The target is the thiamine biosynthesis protein ThiS from Bacillaceae.

Target sequence: MKLKINGDVVQVPDALKSVKELLEHLKLNDQIIIAEVNEEIIQNEKQNNTQIKENDKIELVRFVGGG

Starting minibinder sequence: SRRRRLLRFFRSLTAAEFLALSDDEILRRVVAAARVEVASIDEAREKFRIARAENGDMQLAFENEGGRRQAVDITVPKDPGAPLRVRPAEFVQ

Backbone model:
């Protein structure tokens, strides 16, 4: 499926169903990531239960100054 | 810088003051604090993209003076008199 991630169109496996699975696919699962799906903030505890679909607009950010 | 001015603006607000503002009121104050000229509220919304959680937490995304995307993360504490938690953020990738 095709997603818009941080302004770029990205192809990802159709098997990815959730925000958490997307983060694992991108190798971001060991970081504290703020995820937004279609302008809604997905709080960390909801990332496993938030579905992603074709053409979703996703913004992934992290805090500055930690690294 | 634009982000530093926005951090200062949001850090001047309590949770209660912030939650009392509509997104349009926030955008008007944001464009003023960032010293960005806009012709309309729609242009402000395009340049300063708001994302929200149900509890009122907010992520503000914008471009800096050099055209690089940046963000400010606003976490609303439960105490209405407490100041906002405001942190700079950056886009991954």

All structures and effects described here are model predictions, and none was checked by experiment.

## Mutant 1: I50->L

The swap I50->L, in the binder's first strand, was predicted to be neutral. Both side chains only grazed target E39, so little was probably at stake. The starting design remained the reference, the best design so far.

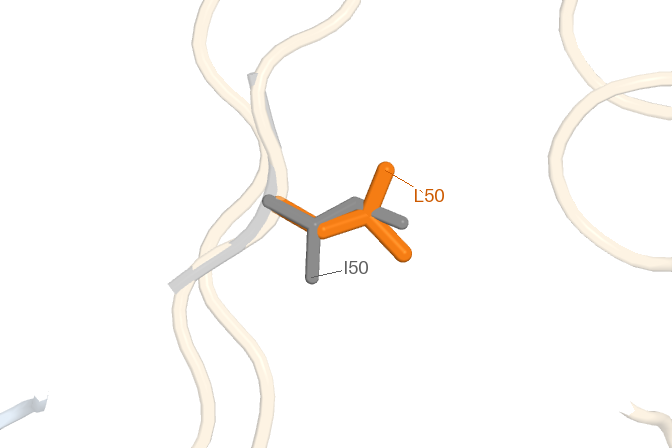
Close-up of I50->L, with the old side chain gray and the new one orange; target residues, blue in other close-ups, are too distant to appear. Only one of the repeated predictions is pictured each time, with dashes for its possible hydrogen bonds; only those that persist from model to model count as bonds in the text.

## Mutant 2: A89->Y/V92->A

Together, A89->Y/V92->A were predicted to be very harmful. A89, in the fourth strand, had rested on target V61. V92, in the following loop, had nestled against target L28, L60, V61 and R62, with backbone hydrogen bonds to N6 and L60. The mutant could not be placed reliably on the target. Crowding by tyrosine or lost hydrophobic packing with alanine could each have been responsible.

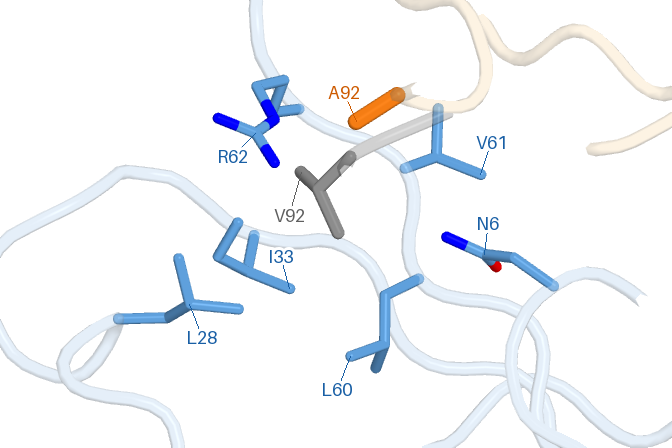
V92->A with target N6, L28, I33, L60, V61 and R62.

## Mutant 3: F91->S

With F91->S, the modelled interaction became much weaker. The phenyl ring, on the fourth strand, had covered target N6, E59 and V61, and no dependable binding arrangement emerged without it. Serine was probably too small and polar for this patch.

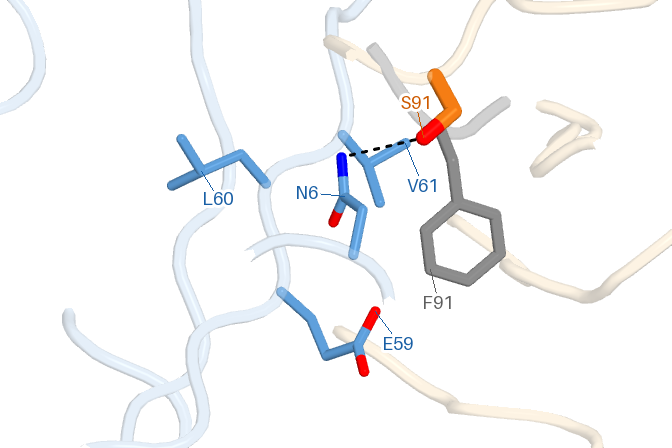
F91->S beside target N6, E59, L60 and V61.

## Mutant 4: R49->A

R49->A was predicted to be harmless, but offered no gain and was not kept. This first-strand arginine had formed a salt bridge with target E39 while lying near the positive target K57. Alanine made no lasting contact, so the loss of an attraction may have been offset by relief from a repulsion.

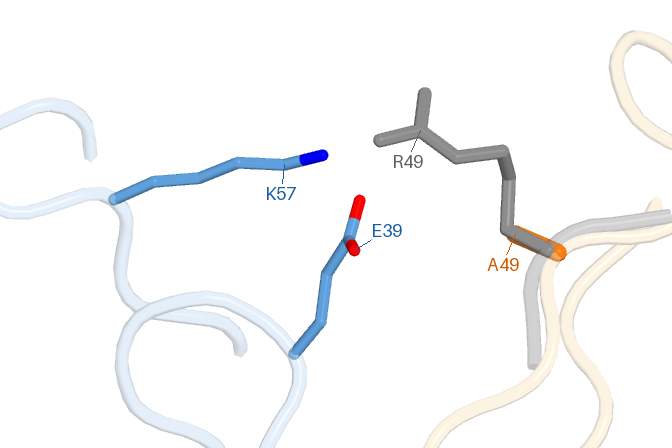
R49->A with target E39 and K57.

## Mutant 5: P88->W

The P88->W mutant scored below the reference. P88, in the fourth strand, had lain against target V64, and their backbones had shared a hydrogen bond. With tryptophan, the binder's placement became uncertain, perhaps because the large ring fitted poorly or because proline had helped shape the backbone.

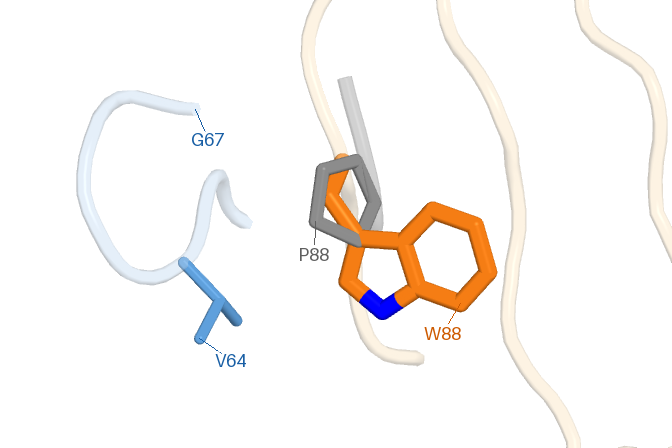
P88->W near target V64 and G67.

## Mutant 6: R69->Y

R69->Y was predicted to be strongly deleterious. Arginine had reached from the third strand to form a salt bridge with target E59, which uncharged tyrosine could not reproduce. The mutant gave no trustworthy complex, suggesting that arginine helped position the binder.

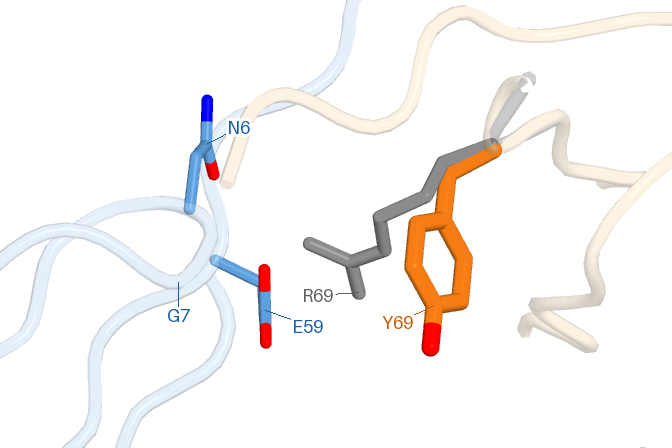
R69->Y, overlaid on the earlier design's pose, with target N6, G7 and E59.

## Mutant 7: D73->V

The modelled interaction grew stronger with D73->V. Both residues touched target F63 from the third strand, but valine offered that ring a nonpolar partner and generally suits strands, which may explain the gain. Elsewhere, binder R11 and Q59 gained hydrogen bonds to the target's G67 backbone and E36, respectively, while binder R52 lost its backbone bond to target E39. This mutant became the reference.

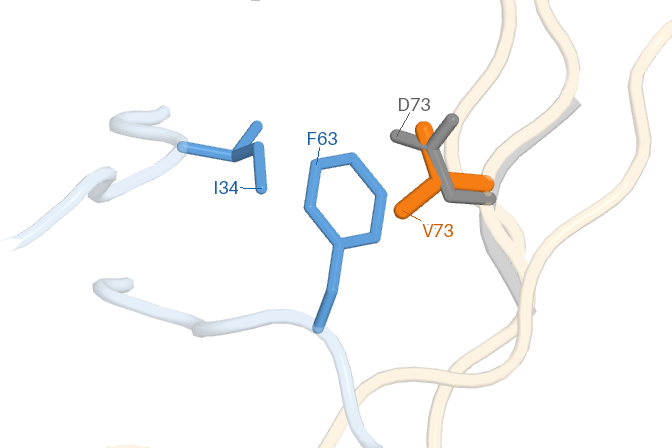
D73->V beside target I34 and F63.

## Mutant 8: R87->A/F91->Y

The pair R87->A/F91->Y was predicted to be harmful. Both fourth-strand positions kept their target partners: F63 for residue 87, and N6, E59 and V61 for residue 91. Binder R69 gained a hydrogen bond to the target's N6 backbone, while the links from binder R11 to target G67 and binder R49 to target E39 disappeared. These shifts did not clearly explain the result, and neither swap could be singled out.

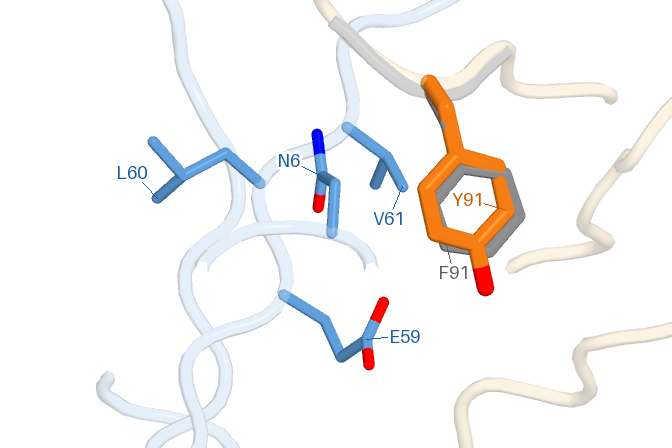
F91->Y with target N6, E59, L60 and V61.

## Mutant 9: E54->S/Q59->I

E54->S/Q59->I was predicted to be beneficial. In the reference, loop residue E54 had formed a salt bridge with target K46, whereas serine held no stable contact. On the second strand, Q59 had hydrogen-bonded to target E36 and touched I41 and V61; isoleucine instead lay against target I34, E36 and I41. Binder R69 also gained a hydrogen bond to the target's N6 backbone. Nonpolar packing may have outweighed the lost polar contacts, although the swaps were not tested separately. Both entered the reference.

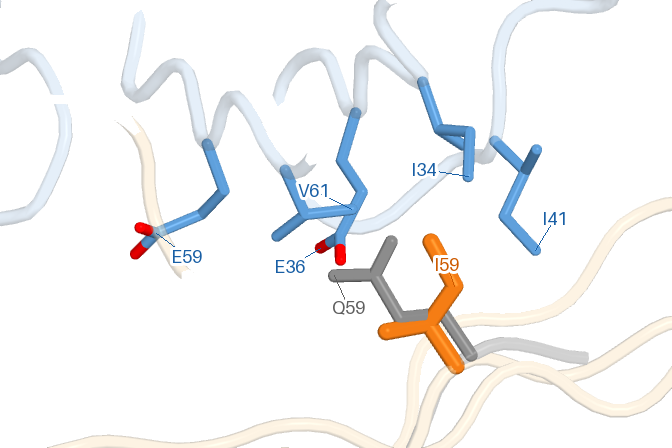
Q59->I among target I34, E36, I41, E59 and V61.

## Mutant 10: F91->E

F91->E made the modelled interaction far weaker. Of the ring's packing partners, glutamate retained only target N6, and it brought a negative charge close to target E59. The salt bridges from binder R69 to target E59 and binder R49 to target E39 also vanished. Repulsion probably compounded the loss of packing.

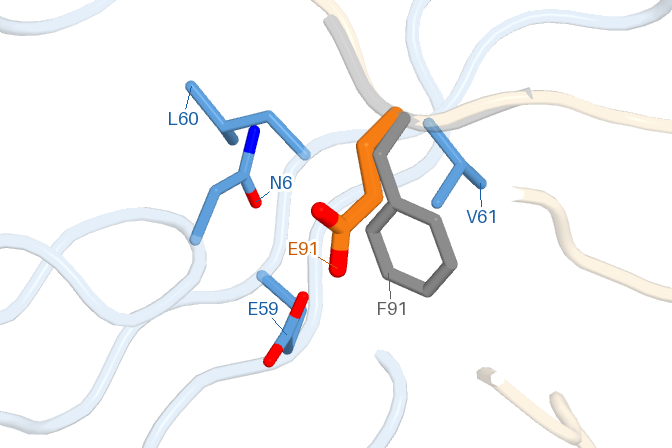
F91->E with target N6, E59, L60 and V61.

## Mutant 11: F91->S

Tried again on the updated reference, F91->S was predicted to be severely harmful. This time the complex could be modelled, and serine touched target N6 but not E59 or V61. This supported the idea that the position needed nonpolar bulk.

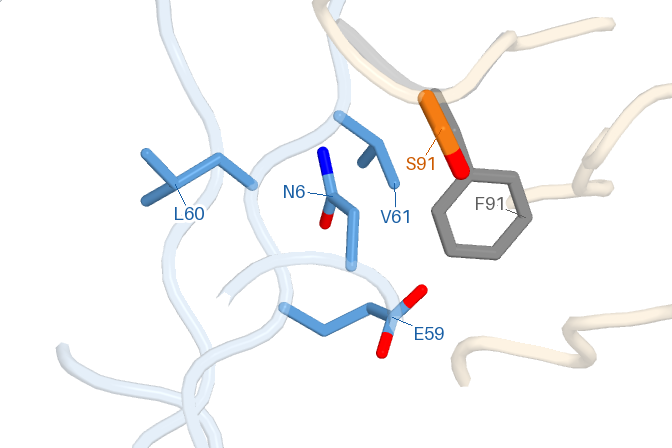
F91->S near target N6, E59, L60 and V61.

## Mutant 12: F91->L

The F91->L mutant scored about level with the reference and was not adopted. Leucine also kept only target N6, and binder R49 and R69 lost their salt bridges. The contacts therefore did not explain why it fared so much better than serine or glutamate. Its larger hydrophobic surface may still have shielded the patch from water.

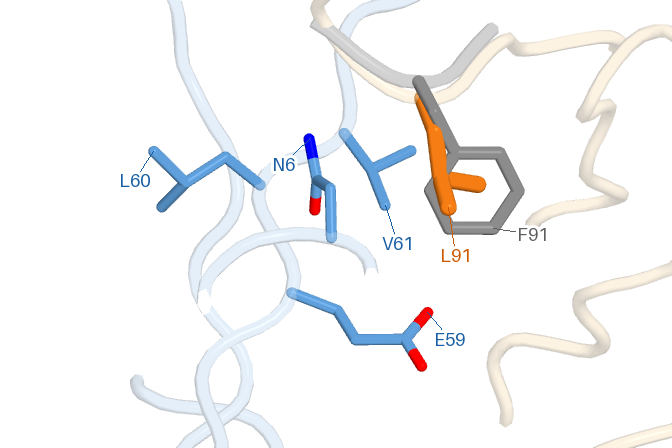
F91->L beside target N6, E59, L60 and V61.

## Mutant 13: R69->F

R69->F was predicted to be highly deleterious. Arginine had engaged both target E59 and the N6 backbone, while phenylalanine found no steady partner. Binder R49 and A51 also lost contact with target E39. Both aromatic replacements thus pointed to a need for arginine's reach and polar tip. The salt bridge alone was probably not the reason, since F91->L had lost it at no evident cost.

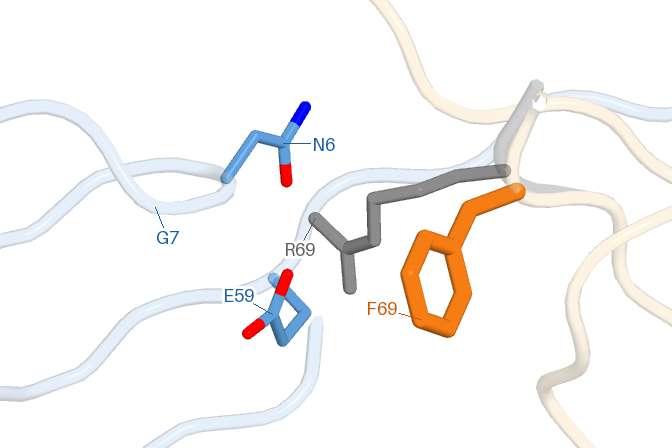
R69->F with target N6, G7 and E59.

## Mutant 14: M58->V

After M58->V, the modelled interaction was weaker. Either residue merely brushed target I41 from the second strand, so direct contact did not account for the decline. Binder R49 and A51 lost their contacts with target E39, hinting that valine may have disturbed the first strand.

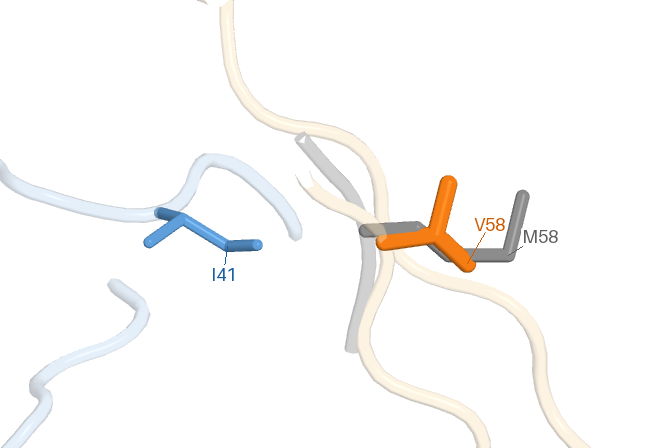
M58->V near target I41.

## Mutant 15: I59->R

I59->R was predicted to be helpful. Arginine gave up isoleucine's packing with target I34 and I41, but stayed against E36 and formed a salt bridge with it. Matching that negative charge apparently outweighed the lost packing, along with the lost contacts of binder R69 with the target's N6 backbone and binder A89 with target V61. The mutant became the new reference.

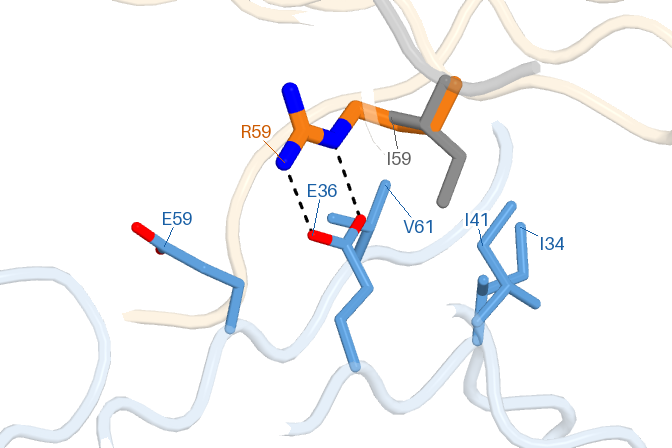
I59->R among target I34, E36, I41, E59 and V61.

## Mutant 16: S54->V/N55->W

The loop mutant S54->V/N55->W scored below the reference. Serine had only skimmed target K46, and valine made no persistent contact. N55 had hydrogen-bonded to target Q43, whereas tryptophan simply leaned on it. Losing that bond or exposing hydrophobic groups on a loop may have been costly, but the two swaps' effects could not be separated.

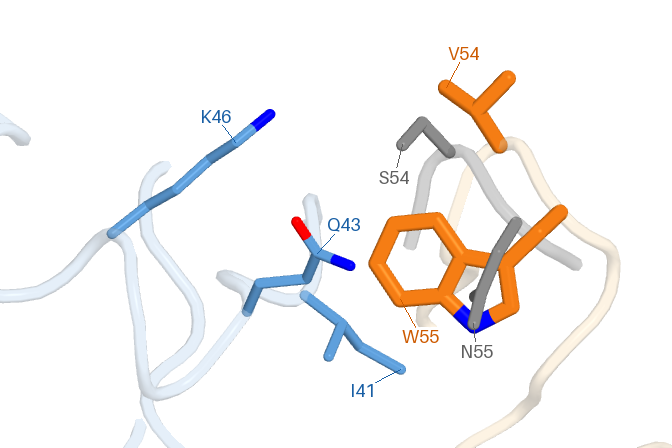
S54->V/N55->W with target I41, Q43 and K46.

## The final design

The best design was mutant 15, which carried E54->S/Q59->R/D73->V relative to the start. It scored far above the starting design, and its interface was predicted with confidence.

Final sequence: SRRRRLLRFFRSLTAAEFLALSDDEILRRVVAAARVEVASIDEAREKFRIARASNGDMRLAFENEGGRRQAVVITVPKDPGAPLRVRPAEFVQ

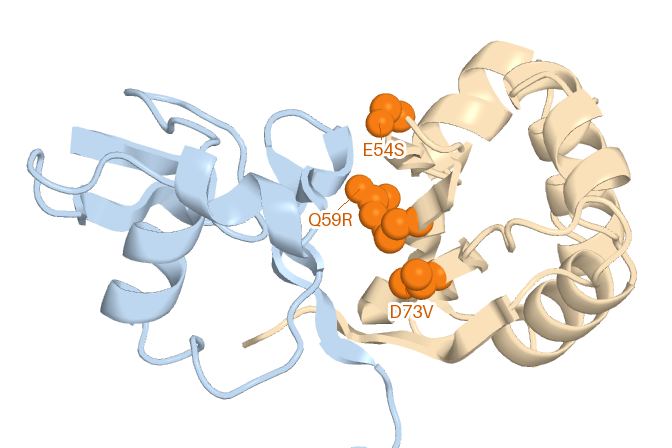
The whole final complex, with the target pale blue, the binder pale orange and the side chains that differ from the start as orange spheres.

The predictions favored a binder that paired its backbone with ThiS in two places: R52 with target E39 and I41, and P88, E90 and V92 with target V64, R62 and L60. Alongside the second pairing, they favored a sizeable hydrophobic residue at binder position 91, either phenylalanine or leucine, and valine over aspartate at position 73, facing target F63. Arginine was preferred at binder positions 59 and 69, opposite target E36 and E59 respectively, whereas binder R49 was dispensable.

The models disfavored serine or glutamate at binder position 91, aromatic rings at 69, tryptophan at 88 and valine at 58. They also supported keeping binder S54, N55, R87, A89 and V92, although that evidence came only from paired swaps.